Engineer: How does a small protein grip a site made largely of loops, where oily side chains lie among charged ones? The target is the heme utilization carrier protein HutX from Mailhella.

Target sequence: MNSCHYEETLAEKVAAALEQKKPWMLASLAGECGATEKEVAMALPEGMCAFTDGENFTRVWESLGEWEKATFIMQHEGHVIEIACRIPVGKTGHGYYNIMGEGALGGHIKADAIADIAFLSLPFMGLESHSVQFFNGEGRVVFSIYAGREKHVIIPSVKEAFLRLRKDLAA

Starting minibinder: MEEAIFIHSPEEVKIRVFDDEGLIPAITLDDDDVEELRRVVQSIIKQLRELGFEVEEIKRKDR

Predicted structure:
């Protein structure tokens, strides 16, 4: 242990970081606090994040298909891929959830490798933000889906769908 | 390296923020009320500058 003097708890570090009006997201907050993205998400103040088990992947994903607008974000080794789209319904088969429709987002998701799912309400530069975060077994975000905006605010129907899904699965 | 790039179109602004950990994914704001969009975006730029970010504004060519 590099320091045996009293150190802040993770919850205290997260609270201190949030008092700054910086453009936080889980990855940057995790780096600031020296913890995994899942650990930071779990240490957020009450009401900002709620978890459900990764076994709910298909239920969650297909519920997101009701959102009028969303942004899919995947970060891998410093690369960031962003797709503004509606969330397409896929089909389970051959060990994957398969997205093979005609939309902008396609691919094959190893749904059984998603260990946890979080409903995150972490403001960005004072703007309300709601997202669904998909974690692997090591507590790192694999990809995220952000609630879409219109007139610079989150679309009311999308916000309502997000909150309902959170209530149904992560109470 | 704390920088932010704002890419302006008539009814849309794309925002990209870079901090010491890398790129924060784009946020896009749109509004057909161009003056309201401008006010919201300028508020965000002011906040970023107060935090010490270098802010660059790029205007896209109209079509």
């Amino acid at each position: 242990m590099n320091s045996c003097h009293y150190e802040e708890t993770l919850a205290e570090k997260v609270a201190a970081a949030l008092e700054q009006k910086k453009p936080w997201m889980l990855a940057s907050l995790a780096g600031e606090c020296g913890a995994t993205e899942k650990e930071v998400a779990m240490a957020l103040p009450e009401g900002m994040c709620a978890f459900t088990d990764g076994e709910n992947f298909t239920r969650v994903w297909e519920s997101l298909g009701e959102w009028e607008k969303a942004t899919f974000i995947m970060q891998h080794e410093g690369h960031v891929i962003e797709i503004a789209c509606r969330i397409p319904v896929g089909k389970t088969g051959h060990g994957y959830y398969n997205i093979m429709g005609e939309g902008a987002l396609g691919g094959h998701i190893k749904a059984d490798a998603i260990a946890d799912i979080a409903f995150l309400s972490l403001p960005f530069m004072g703007l309300e933000s709601h997202s669904v975060q998909f974690f692997n077994g090591e507590g790192r975000v694999v990809f995220s889906i952000y609630a879409g905006r219109e007139k610079h605010v989150i679309i009311p129907s999308v916000k309502e769908a997000f909150l309902r899904l959170r209530k149904d699965l992560a109470a | 390296m704390e920088e932010a790039i704002f890419i302006h179109s008539p009814e849309e602004v794309k925002i990209r923020v870079f901090d010491d950990e890398g790129l924060i994914p784009a946020i896009t704001l749109d509004d057909d009320d161009v003056e309201e969009l401008r006010r919201v975006v300028q508020s965000i730029i002011k906040q970023l500058r107060e935090l010490g970010f270098e802010v660059e504004e790029i205007k896209r060519k109209d079509r």

Analyst: Burying oily surface helps, but any polar group taken out of water needs a new partner. Every structure and outcome here is a computed prediction, not a measurement. The 63-residue starting design has no reliable position on the target. It is the first parent, meaning the best design so far, against which a round is judged.

Engineer: All mutations are in the binder. Round one has L to R at position 23, A to E at 26, I to A at 44 and L to G at 48. What happens?

Analyst: The modelled interaction gets weaker. Neither design docks convincingly, so contacts cannot say why.

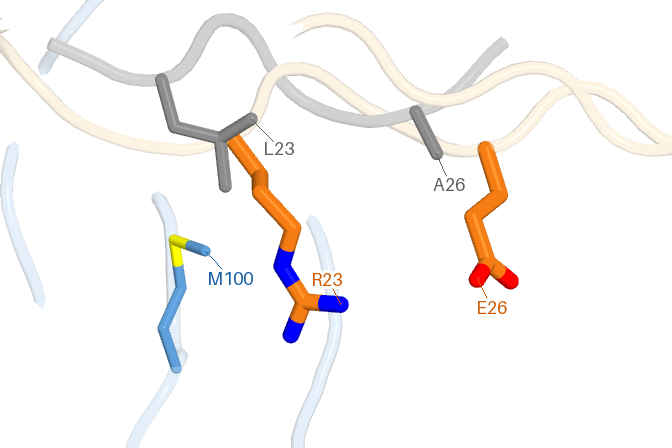
L to R at position 23 and A to E at 26 near target M100, with the parent overlaid on the new pose, old side chains gray, new ones orange and target residues blue. Each close-up shows one of several predicted models, with close polar atoms joined by dashes; a bond that most other predictions lack is treated as absent in the text.

Engineer: What about I to W at position 24, I to D at 27 and V to K at 40?

Analyst: A predicted loss, with the binder's placement still uncertain.

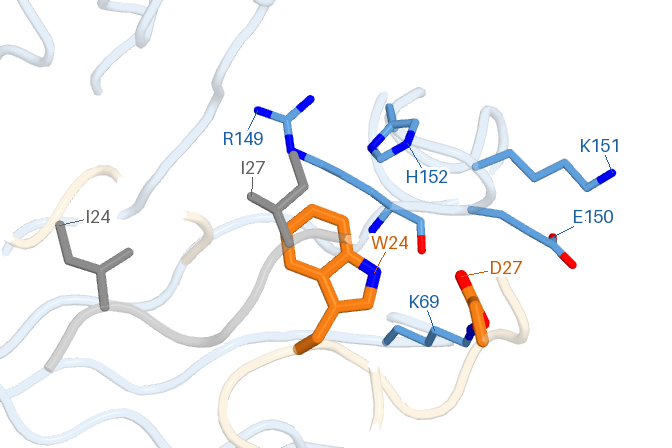
I to W at position 24 and I to D at 27, parent overlaid, with target K69, R149, K151 and H152.

Engineer: And E to V at position 36 with L to F at 48?

Analyst: The pair is predicted to diminish binding. The helix becomes more hydrophobic, but no dependable pose emerges.

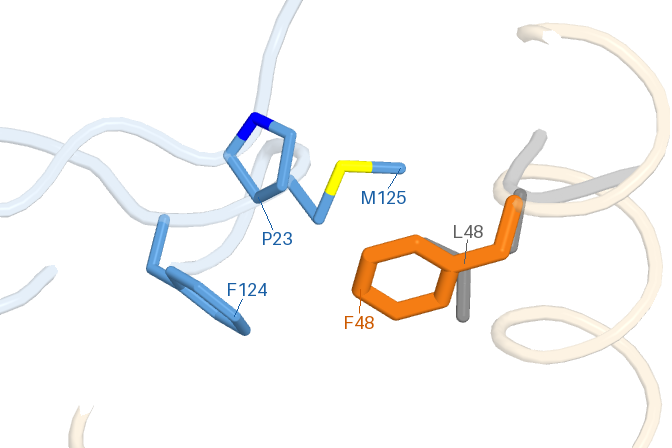
L to F at position 48, with target P23, F124 and M125.

Engineer: Round four has E to R at position 21, I to F at 24 and D to K at 32.

Analyst: It is less likely to bind, by the model. Without a trustworthy pose, the loss has no structural explanation.

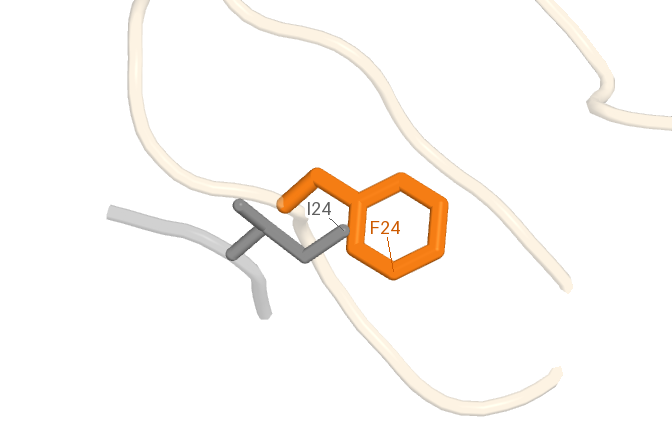
I to F at position 24, parent overlaid, with no target residue close enough to draw.

Engineer: How do L to D at position 23 and I to T at 27 fare?

Analyst: The modelled interaction weakens. The binder's third strand is more polar, and its placement remains unresolved.

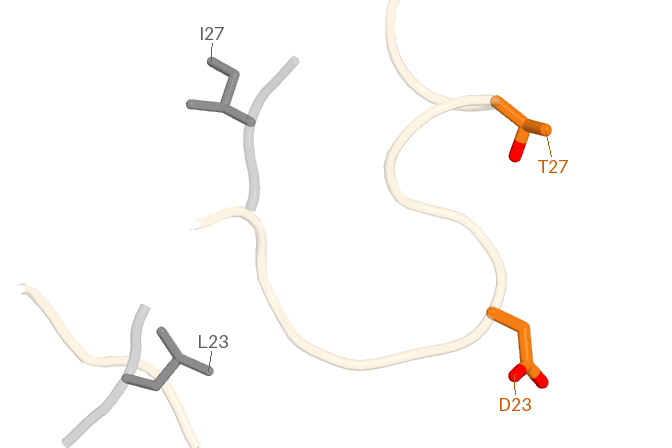
L to D at position 23 and I to T at 27, parent overlaid, with no target residue nearby.

Engineer: Next are L to Y at position 23, P to E at 25, A to N at 26 and D to Y at 31.

Analyst: Together they give a predicted loss, again without reliable contacts to interpret.

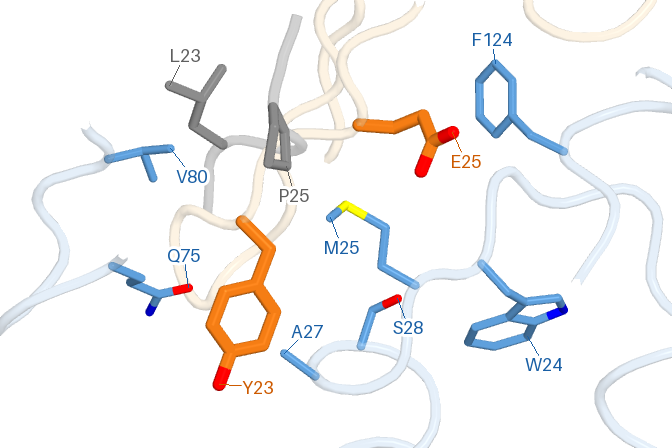
P to E at position 25 and L to Y at 23, with target W24, M25, V80 and F124.

Engineer: What of V to L at position 17, L to K at 29, D to S at 30 and L to E at 51?

Analyst: Binding is predicted to diminish. The docking stays uncertain, and the starting design remains the parent.

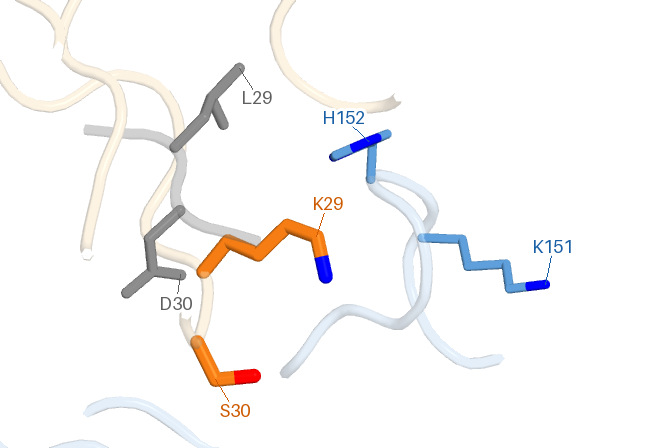
D to S at position 30 and L to K at 29, parent overlaid, with target K151 and H152.

Engineer: Round eight has P to S at position 25 and D to E at 30.

Analyst: A large predicted gain, and both mutations carry forward. The binder now has a defined pose, with its third strand against the target. Its S25 rests on target P23, W24 and F124. Its E30 forms a salt bridge with target K69 and backbone hydrogen bonds with K151 and H152.

Proline restricts the backbone and lacks an amide hydrogen, so serine may let the strand fit, while glutamate may reach K69 better than the shorter aspartate. Neither mutation is isolated, and replacing this proline in round six does not rescue that design.

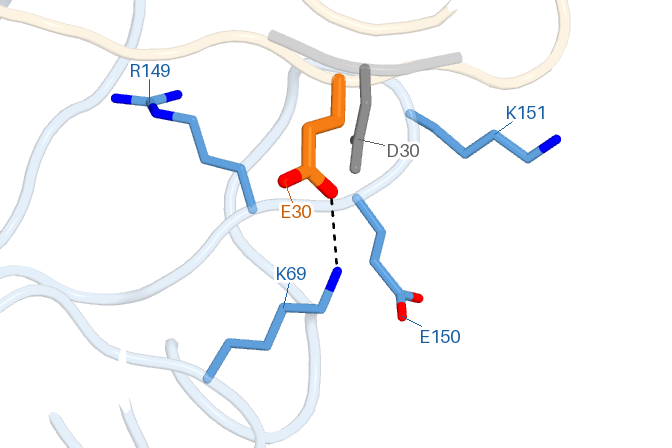
D to E at position 30, with target K69, R149, E150 and K151.

Engineer: What follows from S to A at position 25 and I to V at 27?

Analyst: The modelled interaction gets much weaker. Binder A25 keeps target P23 and F124 but loses W24, and the shorter V27 keeps F124 but loses R149. Elsewhere, binder V17, D31 and L51 lose target F124, K151 and K21, respectively. Two small trims seem to disturb the wider fit.

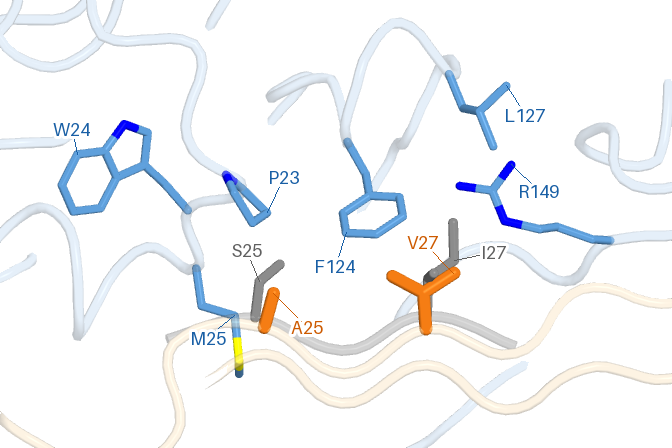
S to A at position 25 and I to V at 27, with target P23, W24, F124 and R149.

Engineer: And E to D at position 2, S to G at 25, Q to D at 47 and F to E at 53?

Analyst: A large predicted loss, and the binder no longer docks reliably. In the parent, E2 pairs with target K22, F53 leans on that same lysine, Q47 touches target M125, and S25 lies on target P23, W24 and F124. All four change at once, so the blame cannot be divided.

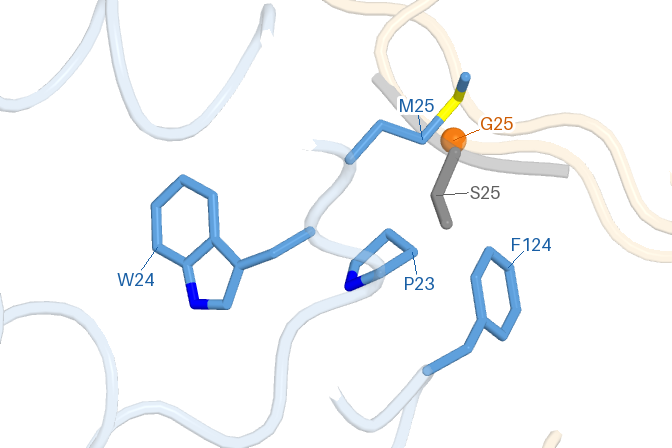
S to G at position 25, with target P23, W24, M25 and F124.

Engineer: Round eleven has L to M at position 23, A to R at 26 and E to L at 36.

Analyst: These are predicted to boost binding, and they join the parent. Binder A26 only grazes the target, whereas R26 lies against target I73 and E82 and forms a salt bridge with E82. Binder positions 23 and 36 keep their respective partners, target V80 and H152. Arginine's reach and positive charge offer the likeliest explanation, though the other mutations may contribute.

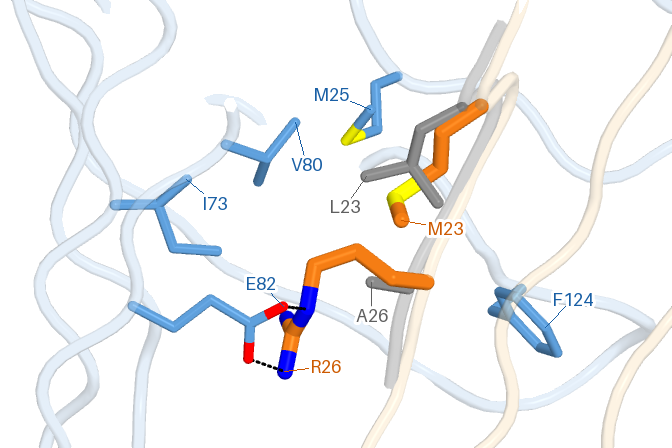
A to R at position 26 and L to M at 23, with target I73, V80 and E82.

Engineer: How about I to V at position 27, L to A at 36 and Q to D at 47?

Analyst: Predicted binding is essentially unchanged, so the parent stays. Binder V27 again loses target R149, while A36 and D47 merely brush target H152 and M125. Binder I44 picks up M125, perhaps compensating. Valine's acceptability here points toward position 25 as the trouble in round nine, although the backgrounds differ.

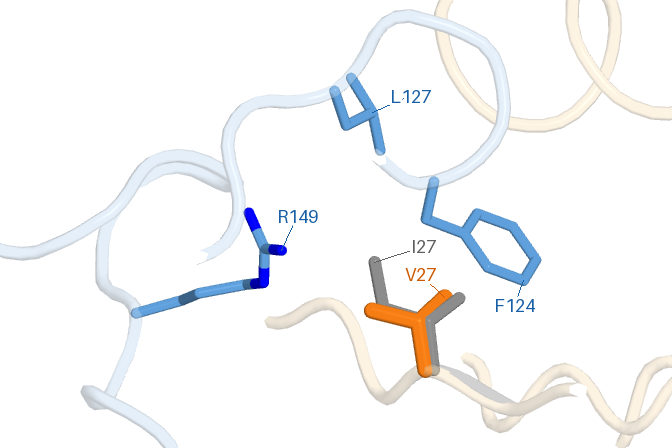
I to V at position 27, with target F124, L127 and R149.

Engineer: Next come R to L at position 16, I to E at 27, L to I at 36 and R to K at 39.

Analyst: The modelled interaction gets stronger, and all four carry forward. Binder E27 still lies on target F124 and now forms a salt bridge with R149, which isoleucine only touches. Glutamate plausibly suits this spot by offering carbon to the ring and negative charge to the arginine, but no variant isolates it.

There are other shifts too. Binder position 16 gives up its salt bridge with target E82, I36 scarcely reaches target H152, and position 39 has no lasting contact either way. Binder I44 gains target M125, while binder V17 and S25 lose target F124 and W24, respectively.

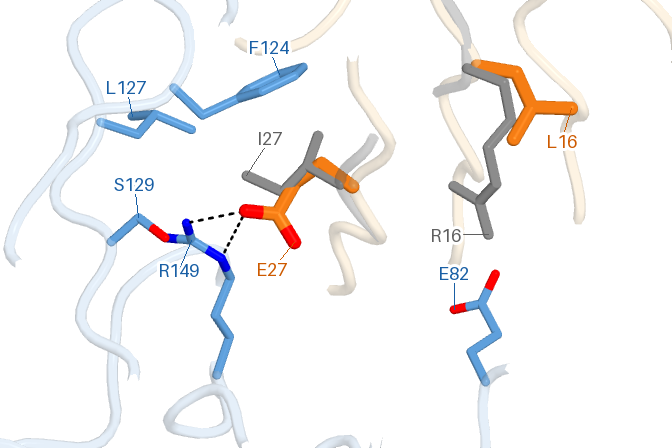
I to E at position 27 and R to L at 16, with target E82, F124 and R149.

Engineer: What about I to Q at position 24, R to M at 26 and D to A at 31?

Analyst: That design is less likely to bind, by the model. Binder Q24 keeps its backbone hydrogen bonds and adds contacts with target P23 and W24. However, the neutral M26 touches target V80 and E82 without a salt bridge, and A31 loses the hydrogen bond to target H152. Binder E30 also loses its backbone bond to H152, and D32 its salt bridge with target K151. The added contacts apparently cannot repay those polar links.

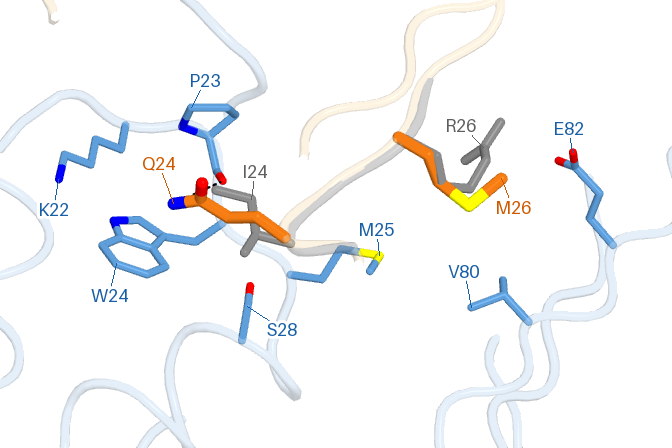
I to Q at position 24 and R to M at 26, with target P23, W24, S28, V80 and E82.

Engineer: Round fifteen has I to M at position 15, S to A at 25 and E to F at 27.

Analyst: Binding is predicted to diminish sharply. In this parent, S25 hydrogen-bonds to the backbone of target P23, and alanine has no hydroxyl to do so. The neighboring binder I24 also loses its backbone bond to target M25. Binder F27 touches target F124, L127 and R149 but forfeits the salt bridge, while position 15 keeps F124. Again, hydrophobic contact seems a poor substitute for paired polar groups.

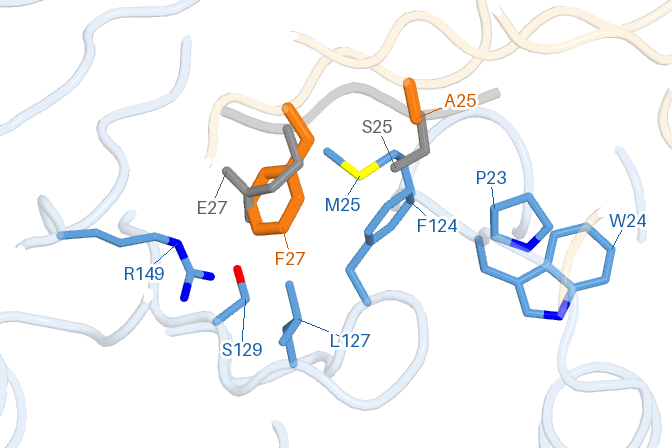
E to F at position 27 and S to A at 25, with target P23, M25, F124, L127 and R149.

Engineer: And M to R at position 23, D to V at 31 and Q to M at 47?

Analyst: A large predicted loss, leaving no credible pose. The parent's M23 sits on target V80, its D31 engages target K151 and H152, and its Q47 touches target M125. A charge beside valine or the missing aspartate hydrogen bond could be responsible, but no new contacts can confirm either.

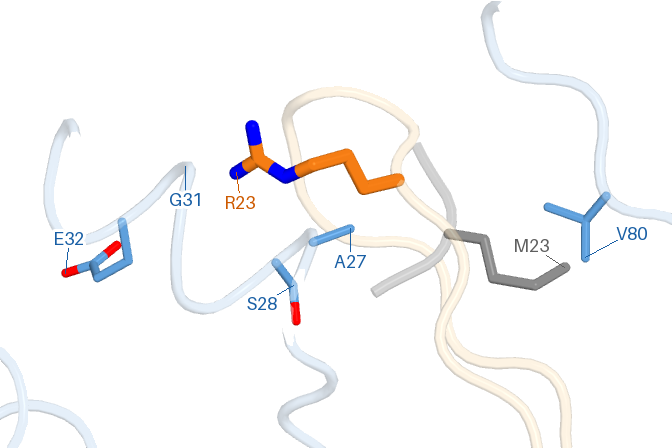
M to R at position 23, with target S28, E32 and V80.

Engineer: How do M to L at position 23, S to P at 25 and E to I at 27 fare?

Analyst: The modelled interaction gets far weaker. Binder L23 only skims target V80, and I27 keeps target F124 without the R149 salt bridge. Binder P25 leaves target P23 for M25, I73, Q75 and V80, while binder I24 loses its hydrogen bonds to target M25 and S28. The strand appears to slip, possibly because of the proline.

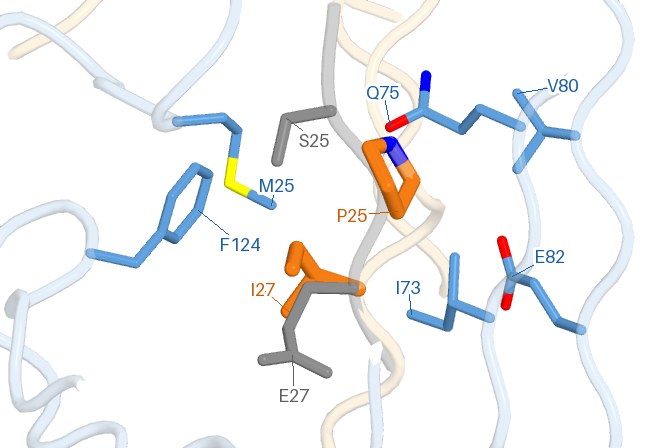
S to P at position 25 and E to I at 27, parent overlaid, with target M25, I73, V80 and F124.

Engineer: Which design is best overall?

Analyst: The one from round thirteen, which has a confidently modelled interface and a large predicted gain over the start. Its mutations leave it with L16, M23, S25, R26, E27, E30, I36 and K39.

Final sequence: MEEAIFIHSPEEVKILVFDDEGMISRETLEDDDVEILRKVVQSIIKQLRELGFEVEEIKRKDR

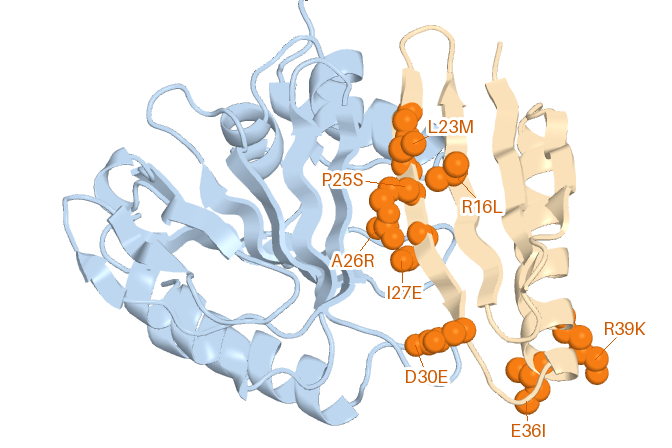
The final complex, with the target pale blue, the binder pale orange and side chains that differ from the start as orange spheres.

Engineer: So what does this target want from a binder?

Analyst: The predictions favor a strand anchored by backbone hydrogen bonds, from binder position 24 to target M25 and S28, and from position 30 to target K151 and H152. Along it they favor serine at 25 for the backbone of target P23, and matched charges: arginine at 26 for target E82, glutamates at 27 and 30 for target R149 and K69, then loop aspartates at 31 and 32 for target H152 and K151.

Nonpolar side chains support that strand, with binder I15 on target F124, M23 on target V80, and I44 and L48 on target M125. Because the mutations come in groups, individual preferences remain inferences. The predictions argue against alanine, glycine or proline at 25, a charge at 23, and trading the strand's salt bridges for more hydrophobic contact.